A binder for this site on the phosphohistidine phosphatase from Cytophagales has to cover nonpolar side chains spread over helices and loops while accommodating the charged groups among them. Burying nonpolar surface is generally favorable, but taking water away from a charge is costly unless a partner replaces it.

Target sequence: MKTLYLMRHAKSSWSFDDLSDEQRPLNERGRTDAPRMGQALAERNIKLDLLLASTAVRSLTTAALVAKELEYQHDKIVVRPDIYHADPMTLLRVVRESPDEAQSVLLVGHNPGITELANLLSPSPLSEEMPTAAIVCLHFQVERWAEADTQNAEFYFFDCPRDSN

Starting minibinder, 84 residues: MSKLKEAAEEFVRVARESDDPKEKEEAEEKLIEEAKKDPSLKAEKVAGYLYAVKAIRQGPSEIEDFMDKLVEVAVQLAEEILKQ

Modelled complex:
């Protein structure tokens, strides 16, 4: 059984007009929410084998904050440029390229693609877009990541920051 | 000179002159702490960048050039605070 955690990066700042989109950092809420979601995963006693992030500051920072709470080594975070604003099929391809030794994978991505992939793999699609820092957990009854698809995906849980106002 | 400007000045000095990782981290943390108390957009920007630097400092080696760029932007923002 393979486990996939799909996470939307935590909330970022809108105030950096002279920076590229990739360089936008988390805002104060995002810096609070990301470690809280990492703590929520730790409270579930999960062990993470692979952590994937995009080249965006907000994705990588979210991944690092979650990694700290899970005691996942920061230098083992894998940066994939093809996660950056990827469509759902590109995200699925990235997941399917994961090493088969990894039983659990967390992918920190971007909307709308991360929500679209979660909906594609879930029998009961989400009614709205994933909030920032939200996590969808999926199980696959497969031996290899290349076999992961809609037919063998099973929704397990959804979690998000409690102050979703 | 305000505490924010004092922290910004020390951060710039340390970023340019120090080879000590602990001294760098202490200057970054102090500037983040003072910047959180200031409502200005410049304070929010510098806090955001330094927090990212702090969070990903021990990340994979392929991001070292990206990290250097983040620190460079943070130094420029701190210098803008000093000019106020």
């Amino acid at each position: 059984m393979k486990t996939l955690y799909l996470m939307r990066h935590a909330k970022s700042s809108w105030s950096f007009d002279d920076l590229s989109d990739e360089q936008r950092p988390l805002n104060e809420r995002g810096r609070t929410d990301a470690p809280r979601m990492g703590q929520a995963l730790a409270e579930r006693n999960i062990k993470l084998d692979l952590l994937l992030a995009s080249t965006a500051v907000r994705s990588l920072t979210t991944a690092a904050l979650v990694a700290k709470e899970l005691e996942y080594q920061h230098d083992k975070i894998v940066v994939r440029p093809d996660i950056y604003h990827a469509d759902p099929m590109t995200l699925l391809r990235v997941v399917r390229e994961s090493p088969d030794e990894a039983q659990s994978v967390l992918l920190v991505g971007h909307n709308p693609g991360i929500t679209e992939l979660a909906n594609l793999l879930s029998p009961s699609p989400l009614s709205e877009e994933m909030p920032t820092a939200a996590i969808v957990c999926l199980h696959f009854q497969v031996e290899r990541w290349a076999e992961a698809d809609t037919q063998n995906a099973e929704f397990y849980f959804f979690d998000c920051p409690r102050d979703s106002n | 000179m305000s505490k924010l400007k004092e922290a910004a000045e020390e951060f710039v000095r340390v970023a340019r002159e120090s080879d000590d990782p602990k001294e760098k981290e202490e200057a970054e943390e102090k500037l983040i702490e003072e910047a959180k108390k200031d409502p200005s957009l410049k304070a929010e920007k510098v806090a955001g960048y330094l927090y990212a630097v702090k969070a990903i400092r021990q990340g994979p080696s392929e991001i070292e050039d990206f990290m250097d760029k983040l620190v460079e932007v943070a130094v420029q923002l701190a210098e803008e605070i000093l000019k106020q």

Every structure and binding outcome here is a computer prediction rather than a measurement.

At the start, the binder's third helix lies against target residues including Phe16, Pro25, Leu60 and Leu65. The following loop meets target Asp75 and Ile77, and the fourth helix covers target Val57. Below, residues belong to the binder unless marked as the target's, and the starting design is the current lead until a candidate replaces it.

The first candidate changes Ala52 to Arg in the third helix, where alanine grazes target Val57 and Thr61. In the prediction, this hurts binding greatly. No reliable bound arrangement emerges, possibly because a long, charged side chain cannot fit where a methyl group sat.

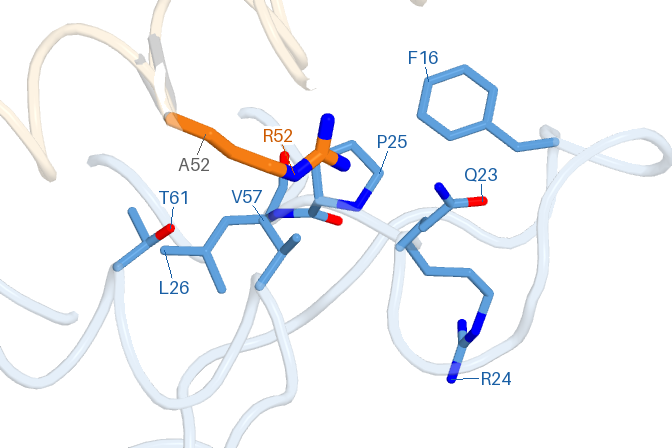
Ala52 to Arg, overlaid on the earlier pose near target Val57 and Thr61, with the old side chain gray, the new one orange and target residues blue. The close-ups each come from a single predicted structure, whose polar contacts are dashed; the text goes by what most predictions agree on, which may be fewer bonds.

The next candidate combines Lys24 to Phe, Lys45 to Thr, Gln58 to Phe and Glu62 to Val. Lys24 in the second helix has no lasting target contact, while Lys45 in the third rests on target Phe16. In the loop, Gln58 forms a backbone-to-backbone hydrogen bond with target Asp75, and Glu62 brushes target Val79. This variant is predicted to be affinity-lowering. Its placement is uncertain, and no single mutation can be blamed.

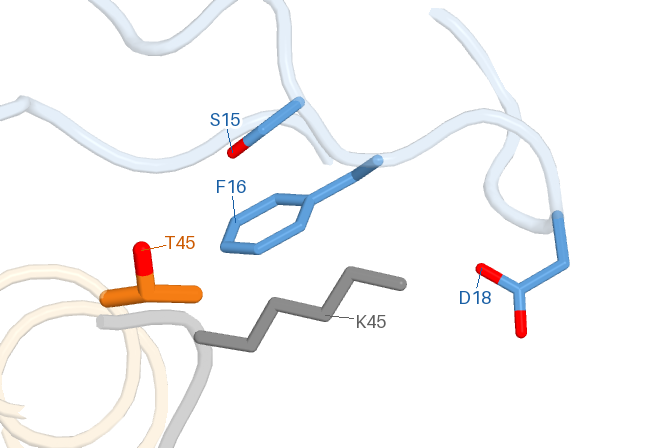
Lys45 to Thr, overlaid on the earlier pose near target Ser15, Phe16 and Asp18.

Pro60 to Arg replaces a loop residue that sits against target Asp75 and Ile77. The modelled interface is plausibly far less stable. The new contacts are unresolved, but proline restricts the backbone, so its loss may loosen the loop.

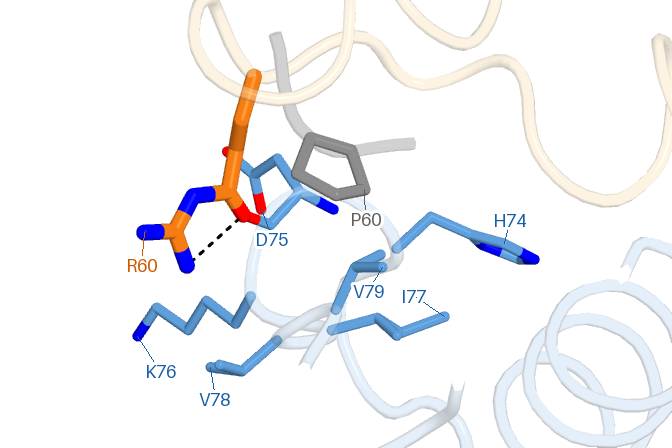
Pro60 to Arg near target Asp75 and Ile77.

Glu62 to Gln removes a negative charge from the loop where it skims target Val79. This makes predicted binding stronger, and the candidate becomes the current lead. Gln62 lightly touches target Ile77 and Val79. Elsewhere, Lys45 gains a salt bridge to target Asp18, and Tyr49 loses its packing against target Phe16. A neutral amide may be easier than a carboxylate to hold beside nonpolar side chains.

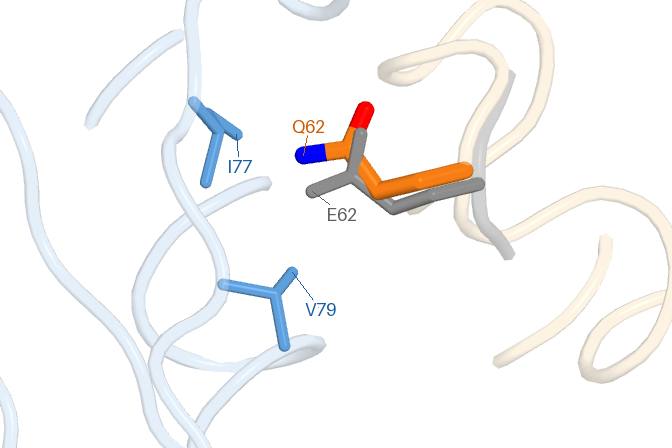
Glu62 to Gln beside target Ile77 and Val79.

Glu44 to Arg reverses a charge in the third helix, at a position just reaching target Asn27. It appears to impair modelled binding severely. No dependable pose results, and the one faint original contact does not explain so large an effect.

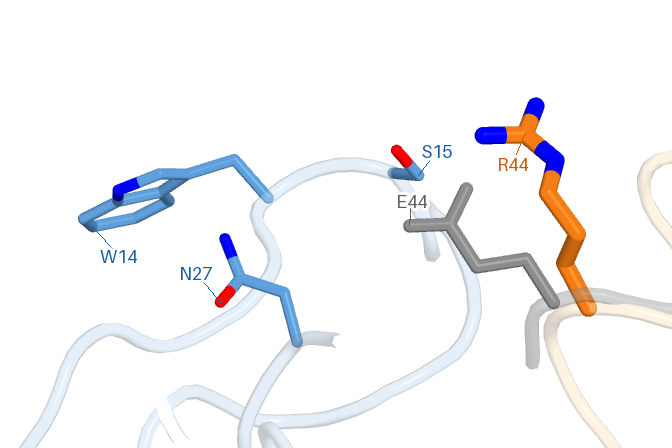
Glu44 to Arg near target Trp14, Ser15 and Asn27.

Another candidate joins Tyr51 to Trp, Ala52 to Thr, Gln58 to Tyr and Gly59 to Gln. Tyr51 in the third helix lies against target Arg31 and Leu65, and Ala52 grazes target Val57 and Thr61. Gln58 holds its backbone bond, while Gly59 skims target His74 and Asp75. The set is predicted to be highly detrimental to binding. The pose is uncertain, although crowding is plausible because every residue grows.

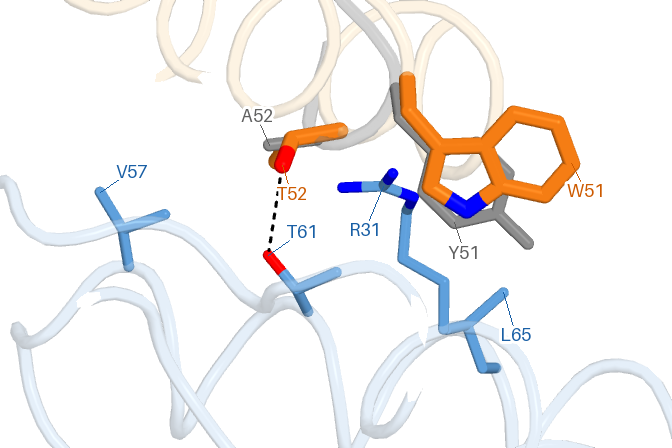
Tyr51 to Trp and Ala52 to Thr near target Arg31, Val57, Thr61 and Leu65.

Gln58 to Ile alters only the loop residue bonded to the backbone of target Asp75. Evaluated computationally, it hurts binding. Ile58 packs against target His74, Ala52 settles onto target Thr61, and Ala55 gains a backbone hydrogen bond to target His74. However, the bond to target Asp75 disappears, as does Pro60's packing against target Ile77. Isoleucine branches close to the backbone and may shift the loop, costing more than the added contacts repay.

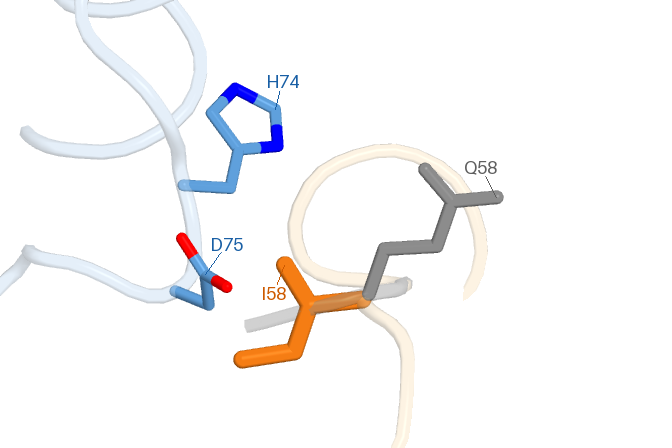
Gln58 to Ile beside target His74 and Asp75.

Phe66 to Leu shrinks a fourth-helix side chain that rests on target Val57 and Leu60. The variant is predicted to be strongly affinity-enhancing and becomes the current lead. Leu66 still packs against target Val57, while Tyr49 loses a hydrogen bond to the backbone of target Gln23 and Ile63 loses its packing against target Val79. These losses do not explain the gain, though leucine may fit more comfortably than a rigid ring.

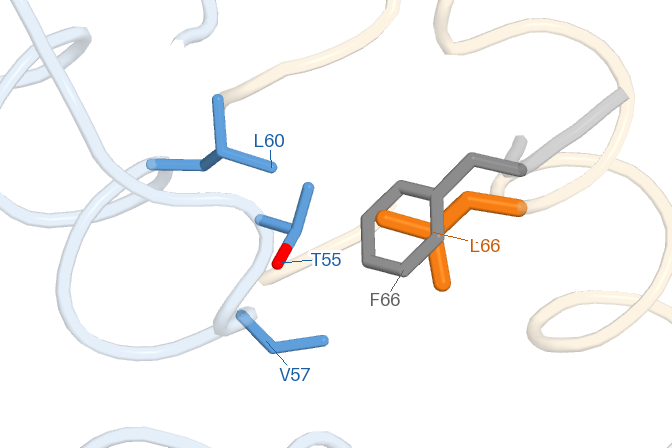
Phe66 to Leu near target Thr55, Val57 and Leu60.

Next come Gly48 to Leu, Ala55 to Val, Pro60 to Asn and Leu70 to Glu together. In the third helix, Gly48 brushes target Pro25 and Arg31, and Ala55 brushes target Thr61, Ala64, Leu65 and His74. Pro60 meets target Asp75 and Ile77, and Leu70 in the fourth helix covers target Val57. The computed interface is plausibly much less stable. No clear pose emerges, and placing a charge against valine is only one of several possible causes.

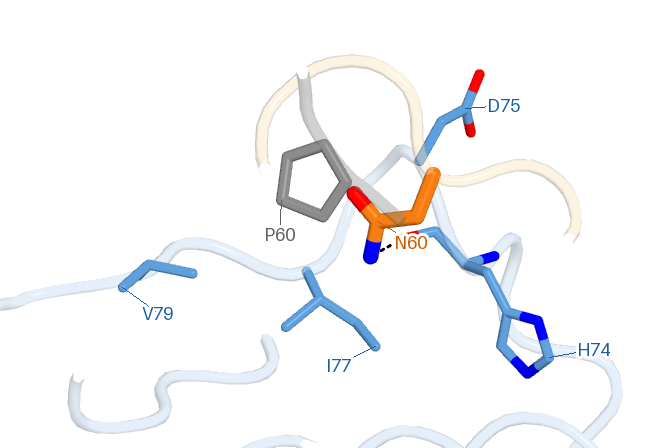
Pro60 to Asn near target His74, Asp75, Ile77 and Val79.

Gly48 to Leu and Ala55 to Val recur at those lightly touching positions, now with Lys45 to Gly and Ile56 to Val in the same helix. Lys45 engages target Phe16 and Asp18, and Ile56 rests on target Leu60. Together they make predicted binding much weaker. The binder cannot be placed reliably, perhaps because the set crowds two positions while trimming contacts from two others.

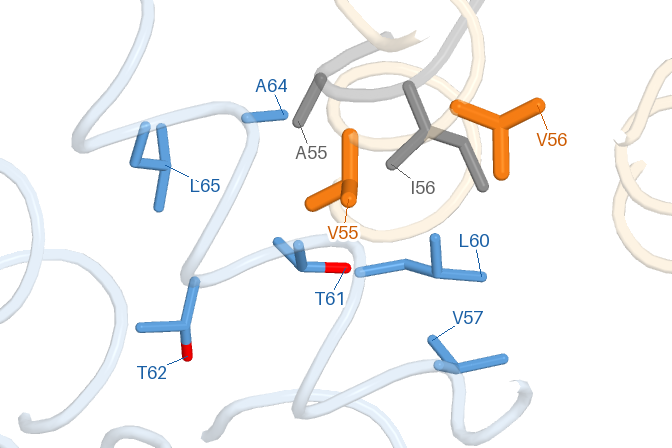
Ala55 to Val and Ile56 to Val, overlaid on the earlier pose near target Leu60, Thr61, Ala64 and Leu65.

Lys36 to Arg keeps a positive charge in the second helix, just within reach of target Glu28. It appears to have essentially no effect on modelled binding and is not carried forward. Arg36 does form a salt bridge with that glutamate, but competition from water may leave little net benefit.

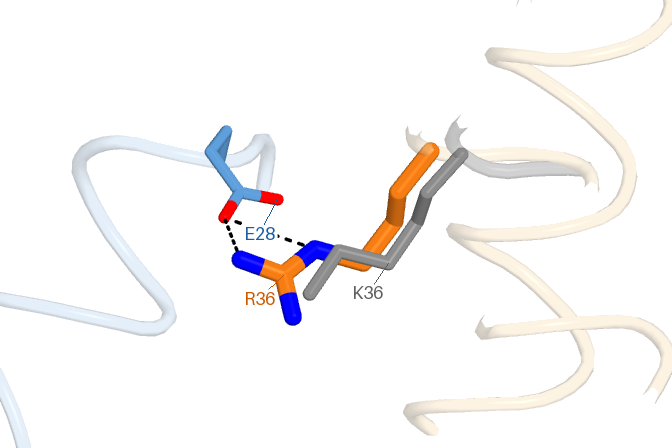
Lys36 to Arg beside target Glu28.

A further candidate combines Tyr49 to Leu, Tyr51 to Phe, Gln58 to Arg and Gln76 to Lys. In the third helix, Tyr49 contacts target Leu19, and Tyr51 contacts target Arg31 and Leu65. Gln58 bonds to target Asp75, while Gln76 in the fourth helix has no consistent target partner. The set is predicted to be beneficial for binding, and all four mutations enter the current lead.

Leu49 now rests on target Phe16 and Pro25, Phe51 adds target Thr61, and Arg58 preserves the backbone bond. Lys76 grazes target Asp18, against which Val73 now packs. Pro60 loses its packing against target Asp75, and Gln62 loses a hydrogen bond to the backbone of target Val79. Better nonpolar packing may explain the gain, but no mutation can be credited alone.

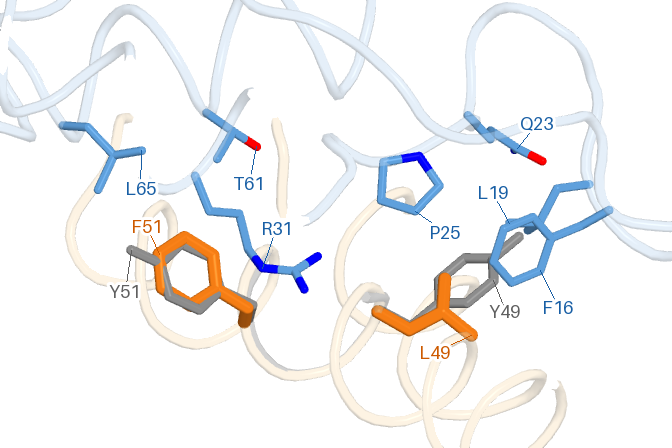
Tyr51 to Phe and Tyr49 to Leu near target Phe16, Pro25, Arg31, Thr61 and Leu65.

Ala55 to Tyr, Arg58 to Ser, Pro60 to Val and Val73 to Tyr follow as a group. Ala55 skims the patch around target Leu65, Arg58 bonds to target Asp75, Pro60 meets target Ile77, and Val73 in the fourth helix covers target Asp18 and Leu19. The predicted interface is plausibly less stable.

Tyr55 packs against target Leu65, Tyr73 adds target Phe16, Glu44 forms a salt bridge with target Arg31, and Lys45 engages target Ser15. Yet Ser58 and Val60 only graze target His74 and Val79, respectively. Losing the loop's hold may outweigh the additions.

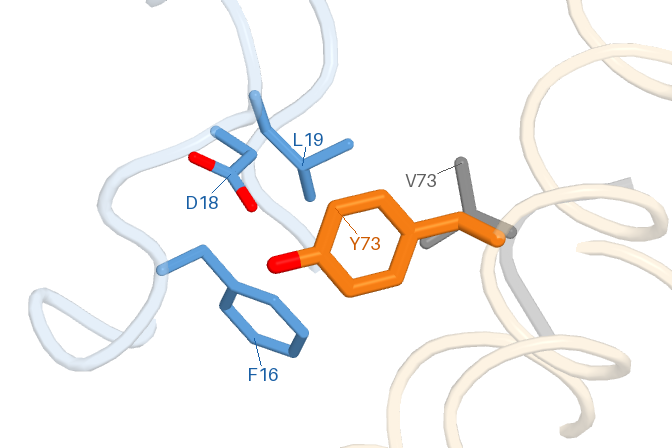
Val73 to Tyr beside target Phe16, Asp18 and Leu19.

Another candidate carries Phe51 to Arg, Pro60 to Lys, Ile63 to Met and Val73 to Ile. Phe51 lies against target Arg31, Thr61 and Leu65, and Ile63 in the loop against target Leu60, while Pro60 and Val73 meet target Ile77 and target Asp18 and Leu19, respectively. In the prediction, the set hurts binding greatly. No trustworthy pose results, though repulsion between Arg51 and target Arg31 could contribute.

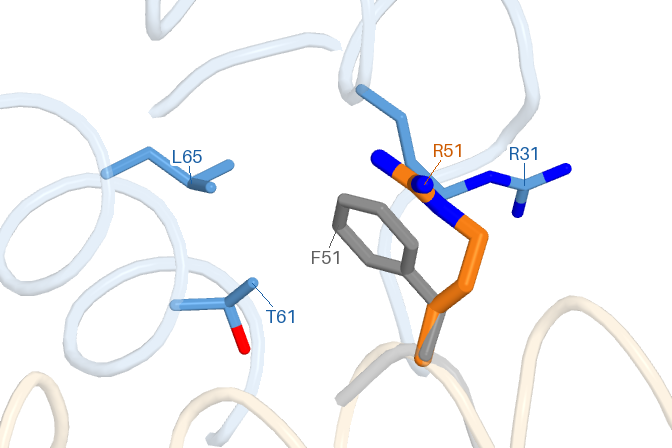
Phe51 to Arg, overlaid on the earlier pose near target Arg31, Thr61 and Leu65.

Ala52 to Leu comes with Arg58 to Met, Gly59 to Asn and Lys69 to Asp. Ala52 brushes target Pro25, Val57 and Thr61, Arg58 holds the backbone bond, Gly59 skims target His74 and Asp75, and Lys69 in the fourth helix rests on target Leu19. This variant is predicted to be sharply affinity-lowering. Its contacts are unresolved, but crowding at position 52 would be consistent with the earlier arginine and threonine candidates.

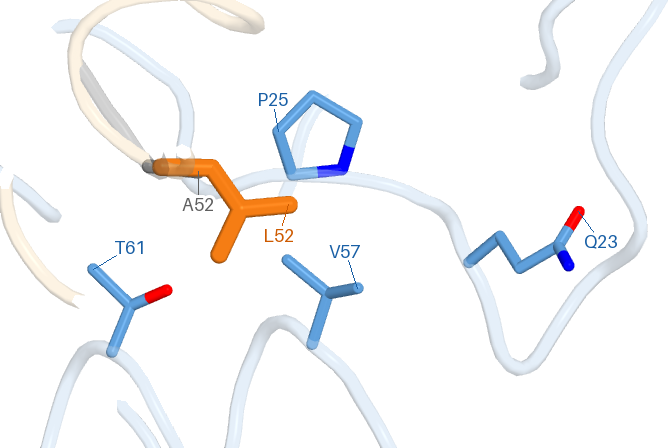
Ala52 to Leu, overlaid on the earlier pose near target Gln23, Pro25, Val57 and Thr61.

The best design overall carries Tyr49 to Leu, Tyr51 to Phe, Gln58 to Arg, Glu62 to Gln, Phe66 to Leu and Gln76 to Lys. Its interface is confidently modelled, and its predicted binding is far better than that of the starting design.

Final sequence: MSKLKEAAEEFVRVARESDDPKEKEEAEEKLIEEAKKDPSLKAEKVAGLLFAVKAIRRGPSQIEDLMDKLVEVAVKLAEEILKQ

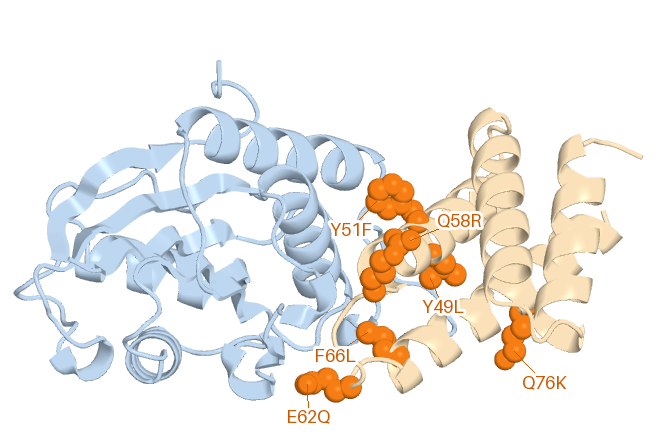
The whole final complex, with the target pale blue, the binder pale orange and side chains that differ from the start as orange spheres.

Against this target, the predictions favor a largely nonpolar face: Leu49 on target Phe16 and Pro25, Phe51 on target Arg31, Thr61 and Leu65, and Ile56 and Ile63 on target Leu60. Leu66 and Leu70 cover target Val57, while Lys45, Lys69 and Val73 meet the target loop bearing Phe16 and Leu19. The binder's own loop does best with Pro60 against target Ile77 and a residue at 58, such as glutamine or arginine, that preserves the backbone bond to target Asp75. The gains traceable to single mutations are leucine over phenylalanine at 66 and neutral glutamine over glutamate at 62, beside target Val79.

The predictions disfavor arginine at 44, 52 or 60, and trading the loop's backbone bond for extra contacts elsewhere. They also suggest keeping positions 48, 52, 55 and 59 small and positions 51 and 70 uncharged, although apart from position 52 that evidence comes only from combined mutations.